The target is a PepSY domain-containing protein from Alphaproteobacteria.

Target sequence: MDVDKAIALVSAAGIELTDRRRNGNDDGWSLSFSNGAALEVGDDGKVSASGKGAEAVASLLGLQAKPAGG

Starting nanobody, numbered sequentially along its chain: QVQLVESGGGLVQAGGSLRLSCAASGSSFTTPVAGWYRQAPGKERELVAAISDVGFTAYADSVKGRFTISRDNAKNTVYLQMNSLKPEDTAVYYCNFDPFDLGTTSGPGPSYWGKGTPVTVSS

A model of the two together, with the target as the first chain:
Amino acid sequence: MDVDKAIALVSAAGIELTDRRRNGNDDGWSLSFSNGAALEVGDDGKVSASGKGAEAVASLLGLQAKPAGG
Amino acid sequence: QVQLVESGGGLVQAGGSLRLSCAASGSSFTTPVAGWYRQAPGKERELVAAISDVGFTAYADSVKGRFTISRDNAKNTVYLQMNSLKPEDTAVYYCNFDPFDLGTTSGPGPSYWGKGTPVTVSS
Repeated sequence: MDVDKAIALVSAAGIELTDRRRNGNDDGWSLSFSNGAALEVGDDGKVSASGKGAEAVASLLGLQAKPAGG
Repeated sequence: QVQLVESGGGLVQAGGSLRLSCAASGSSFTTPVAGWYRQAPGKERELVAAISDVGFTAYADSVKGRFTISRDNAKNTVYLQMNSLKPEDTAVYYCNFDPFDLGTTSGPGPSYWGKGTPVTVSS
């Protein structure tokens, strides 16, 4: 999934992007959102959601987030 | 394999309208997220519009109020209605589908991209 599409759809649902940075491996983007969610968007198009609010963001993007209690 | 086929592009005068279509060929499936991108000569590809299956749409600021993305899930087709076209809208338009990832705990697989449909808006 393209990083710009992910940001645009999450923002359209009222969840604001608070940070965007290259990840530590320099192979993708790390995104932070106002509801406490984080997205990792790889340069290969892989996306994962984590943190508080991850289920809401994953639902908007058609992802399956890992359970929060893990 | 899914193949995406864009149509509806062409030459139009400024102020005119075009409707782009993007149909998935092969077996029927639902994609949770789809989008339209464009790339003008010498520029990077940019997101124009996106749509999710839960009813959210997003638009680039440059096209808000003029372009409308929609989908027909029964036909596995996504549309882009482009009104009040301007010369700066001239680009190759690409559709993009992200497959629905059923039964896994990871995100979607690779996105599918169309070959592109050229749109030229003359002044």

All structures and binding effects here are computed, not measured, and may be mistaken.

## Trial 1: G35A/G103R/P108I

The binder's G35, in CDR1, grazes target K5, while its CDR3 residues G103 and P108 make no lasting contact. With G35A/G103R/P108I, predicted affinity is essentially unchanged, and the starting design is kept. A35 now rests against target K5 and I108 against target L63, while R103 finds no steady partner. The added contacts bring no evident net benefit.

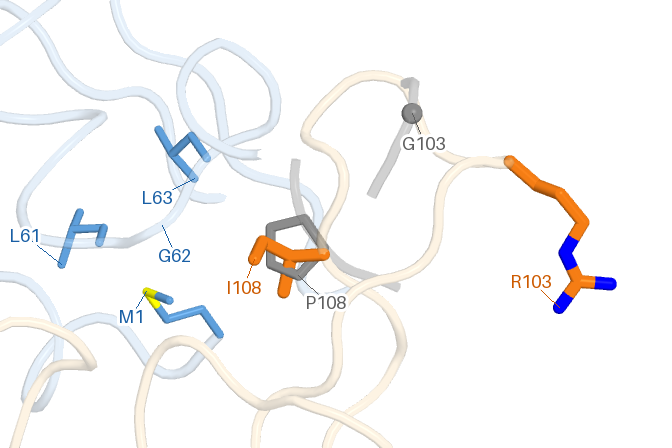
P108I and G103R near target M1, L61, G62 and L63, with old side chains gray, new ones orange and target residues blue. Each close-up shows one of several predicted models, with close polar atoms joined by dashes; some don't hold up in repeat predictions, and the text doesn't count them.

## Trial 2: V33T/S52N/G109L

In CDR1, V33 lies against target M1, K5, L9 and L61. S52 in CDR2 brushes target L9 and L60, and G109 in CDR3 has no stable contact. The V33T/S52N/G109L variant is predicted to bind much more tightly and becomes the best design so far.

T33 and N52 hydrogen-bond to the target backbone at L61 and L60, respectively. L109 pairs its backbone with that of target D44 and leans on target K46. Satisfying exposed backbone groups probably helps, though no substitution can be credited alone.

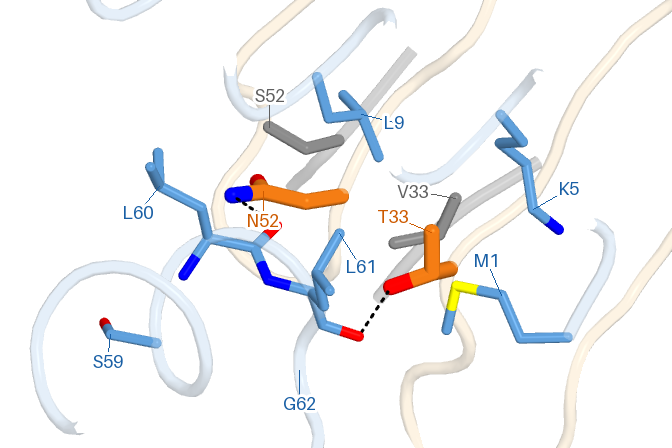
V33T and S52N with target M1, K5, L9 and S59 through G62.

## Trial 3: P108Y

P108Y replaces a CDR3 proline that now touches target D44. Predicted affinity rises, and the substitution is carried forward. The tyrosine lies along target D44, G45 and K46 and hydrogen-bonds to the D44 backbone. The loop also trades its hydrogen bonds to target K46 for backbone pairing of G107 with target V47 and L109 with target M1. A broad ring with a polar tip seems to suit this site, although removing proline's constraint may also contribute.

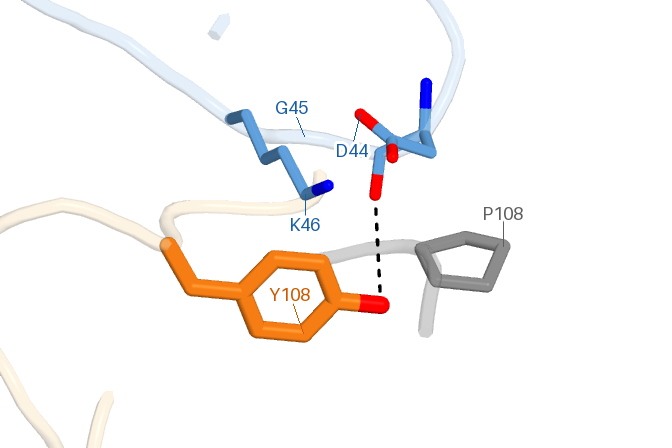
P108Y beside target D44, G45 and K46, with the old binder laid onto the new pose.

## Trial 4: F56L

F56 in CDR2 covers a hydrophobic patch formed by the target's helical residues L9, A12, A13 and L60. Predicted affinity is lower with F56L, so phenylalanine stays. Leucine keeps a firm contact only with target A12, suggesting that a smaller hydrophobic side chain cannot span the patch.

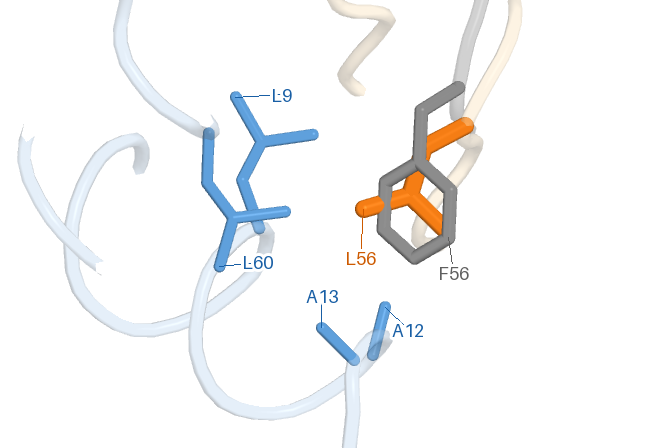
F56L with target L9, A12, A13 and L60.

## Trial 5: T33S/A34T/S106T

In the best design so far, T33 hydrogen-bonds to target K5 and nestles among K5, L9 and L61. The binder's A34 and S106 only skim target K5 and L63, respectively. T33S/A34T/S106T makes predicted affinity fall sharply and is dropped. All three new residues touch the target only faintly, and the binder's S111 and W113 lose contacts with target D2. Threonine's missing methyl group is a plausible cause, but the other substitutions may share the blame.

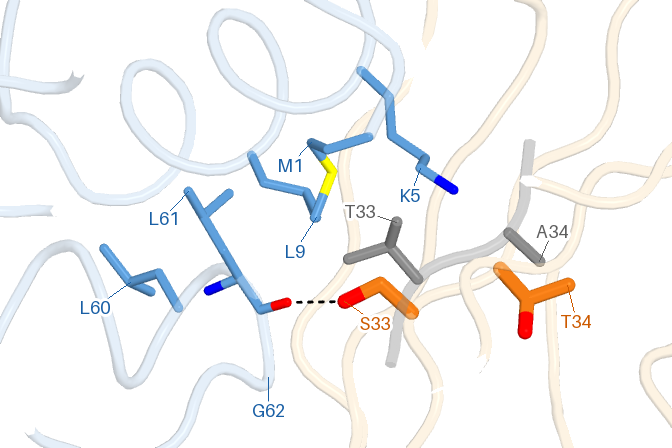
T33S and A34T near target M1, K5, L9 and L61.

## Trial 6: P32S/T33Y/D98I

P32S/T33Y/D98I alters the same threonine, its neighbor P32, which touches target G62, and D98 in CDR3, which contacts target M1 and forms a salt bridge with target K5. The variant is predicted to bind far more weakly and is set aside. It cannot be placed reliably on the target, so its contacts are unknown. Crowding by tyrosine and loss of the charge pair are both possible explanations.

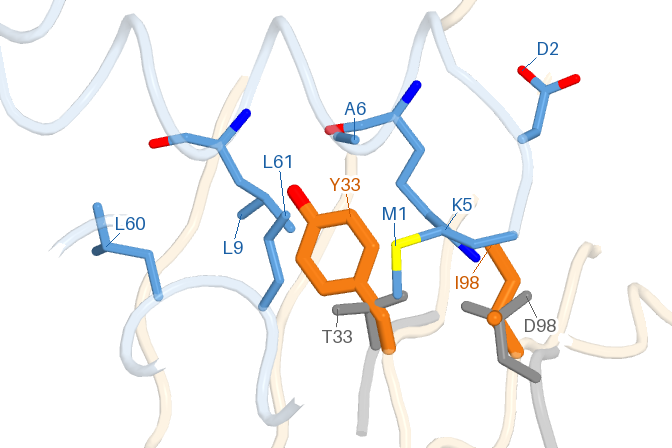
T33Y and D98I laid onto the earlier design's pose, near target M1, K5, L9 and L61.

## Trial 7: F100L

F100L changes a CDR3 residue with no persistent target contact. Predicted affinity holds about level, and F100 is retained. Leucine does not engage the target either, which probably explains why the exchange matters little.

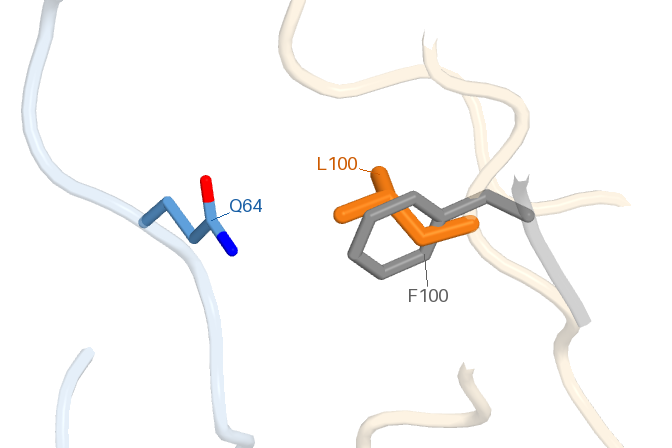
F100L near target Q64.

## Trial 8: D53N

D53N removes the charge from a CDR2 residue that only just reaches target G62. Predicted affinity falls, so aspartate is kept. N53 lightly touches target S59 and G62, and the binder's Y108 loses its packing against target K46. These small differences do not clearly explain the result.

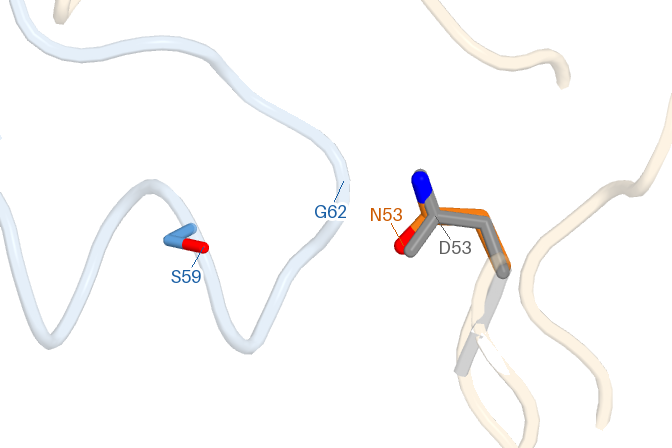
D53N beside target S59 and G62.

## Trial 9: A50G/I51F/L109V

In CDR2, A50 sits against target K5 and L9, and I51 grazes L9. The binder's L109 pairs its backbone with target M1 and G45. Predicted affinity is much lower for A50G/I51F/L109V, which is not adopted.

G50 and F51 scarcely reach target L9, and the binder's F56 and A58 lose their packing on it. V109 touches target V47 and keeps the bond to G45, but not to M1. Uncovering target L9 may be the main cost, though the substitutions are not tested separately.

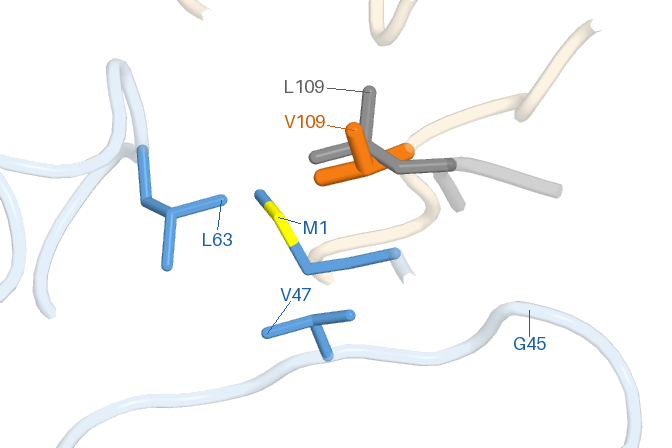
L109V with target M1, G45, V47 and L63.

## Trial 10: D98Y

D98Y, on its own, replaces the aspartate that touches target M1 and pairs with target K5. Predicted affinity falls steeply, and D98 stays. No dependable model of the complex emerges. The lysine probably needs its countercharge, and a bulky ring may also fit poorly here.

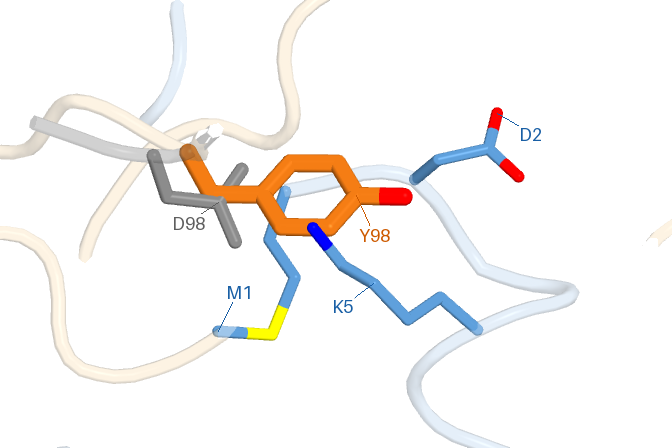
D98Y laid onto the earlier design's pose, beside target M1, D2 and K5.

## Trial 11: F56D/L109G/P110F

F56D/L109G/P110F changes the ring covering the target's hydrophobic patch, the leucine whose backbone bonds to target M1 and G45, and a proline that brushes those same residues. This variant is predicted to bind more weakly and is discarded. D56 hardly meets target L9 and L60, G109 loses the backbone pairing, and F110 has no steady partner. Carboxylate is likely a poor match for the nonpolar patch, and glycine may loosen the loop. New contacts from the binder's F100 to target M1, V47 and L63 apparently do not compensate.

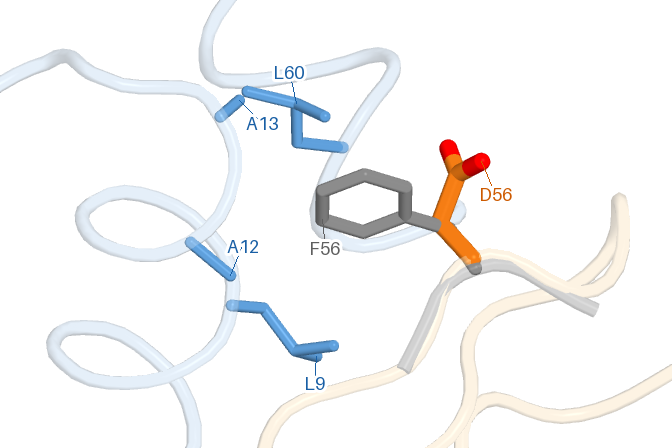
F56D with target L9, A12, A13 and L60.

## Trial 12: F56N/Y108K/S111I

Besides F56 on the hydrophobic patch, F56N/Y108K/S111I replaces Y108, which lies along target D44 through K46, and S111, which hydrogen-bonds to the target backbone at M1 and D2. Predicted affinity is far lower, leaving the best design so far in place. N56 and I111 make only glancing contacts, and K108 touches target D44 without tyrosine's hydrogen bond. The loss may reflect several sites weakening at once.

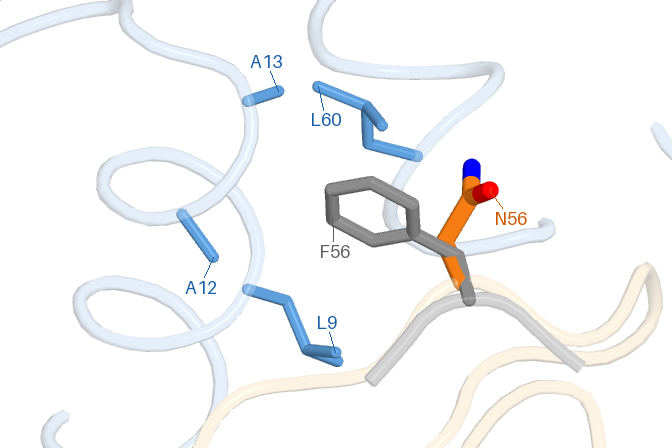
F56N with target L9, A12, A13 and L60.

## Trial 13: G35Y

G35Y puts a tyrosine where the CDR1 glycine grazes target K5. The result is predicted to bind much more weakly, so glycine remains. With no trustworthy pose, the reason is uncertain. Alanine is tolerated among the substitutions of trial 1, which suggests room for a methyl group but not a ring.

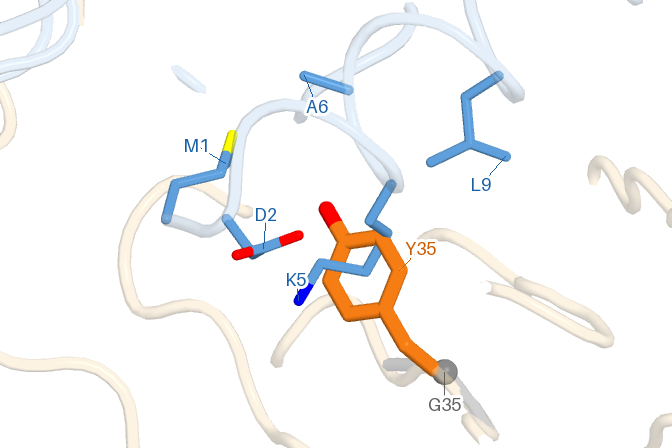
G35Y laid onto the earlier design's pose, near target M1, D2, K5, A6 and L9.

## Trial 14: I51P/A58R/S111P

The binder's I51 skims target L9, its A58 fits against target A8 and L9, and its S111 bonds to the backbone of target M1 and D2. With I51P/A58R/S111P, predicted affinity falls a long way, and none of the substitutions is kept. The binding geometry is unresolved. Arginine may be too large to lie against the target helix, and the prolines may distort the binder's backbone.

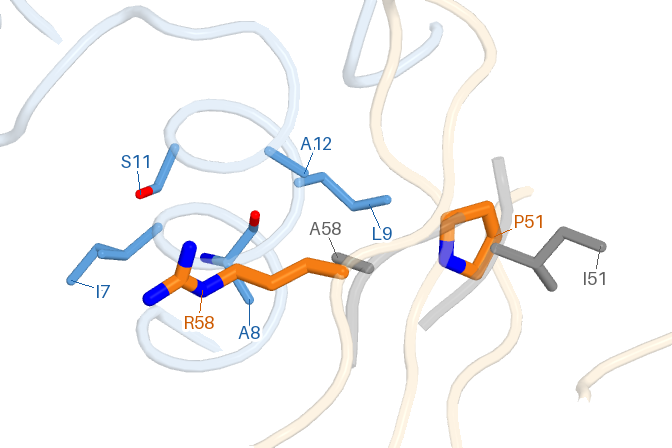
A58R and I51P laid onto the earlier design's pose, near target A8, L9 and A12.

## Trial 15: G107N

G107N adds a side chain to a CDR3 glycine whose backbone pairs with that of target V47. Predicted affinity is higher, making this the best design so far. N107 preserves the pairing, packs against target V47, L63 and Q64, and hydrogen-bonds to the Q64 backbone. The binder's F100 also gains contact with target Q64. Asparagine appears to fill unused space while giving the target backbone another polar partner.

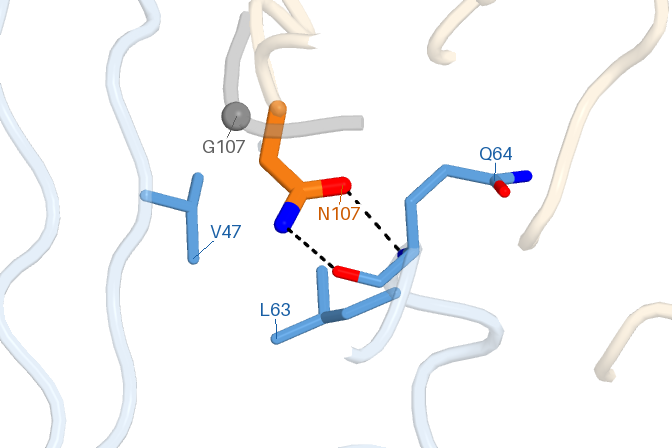
G107N with target V47, L63 and Q64.

## Trial 16: Y108H

Y108H exchanges the tyrosine that now rests on target D44 and G45 and bonds to the D44 backbone. Predicted affinity is much lower, and tyrosine is retained. Histidine touches target D44 and K46 but lacks the hydrogen bond, perhaps because it is shorter. The binder's T33 also loses its bond to target K5 and its contact with target L9, so the disturbance seems to spread beyond CDR3.

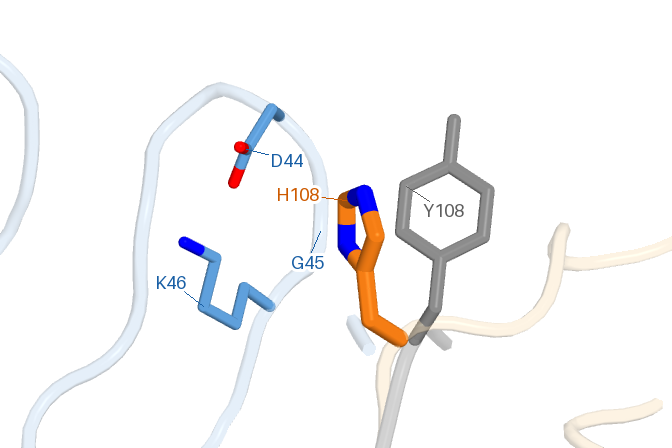
Y108H beside target D44, G45 and K46.

## What this target wants from a binder

The best design overall comes from trial 15. It carries V33T/S52N/G107N/P108Y/G109L and is predicted to bind far more tightly than the starting nanobody, with a confidently modelled interface.

Final sequence: QVQLVESGGGLVQAGGSLRLSCAASGSSFTTPTAGWYRQAPGKERELVAAINDVGFTAYADSVKGRFTISRDNAKNTVYLQMNSLKPEDTAVYYCNFDPFDLGTTSNYLPSYWGKGTPVTVSS

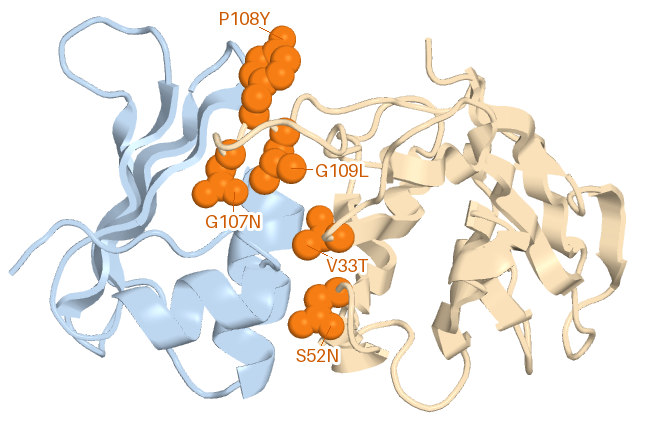
The final complex, with the target pale blue, the binder pale orange and side chains that differ from the start as orange spheres.

The predictions favor a close-fitting polar site around target K5, with an acidic residue at binder position 98 and hydrogen bonds from T33, Y37 and N96. Over the target's hydrophobic patch around L9, they favor an aromatic ring at binder position 56, with alanines at 50 and 58 alongside.

They also favor side chains that reach exposed target backbone: asparagine at 107, tyrosine at 108, and probably asparagine at 52 and serine at 111. The binder's own backbone at 107 and 109 pairs with the target as well. The evidence is clearest at 56, 98, 107 and 108, where substitutions are tested singly.

The predictions argue against bulk at binder position 35, smaller or polar replacements for F56, histidine at 108, and giving up the acids at 98 and 53. Combined substitutions also suggest caution about resizing T33, A50 or A58.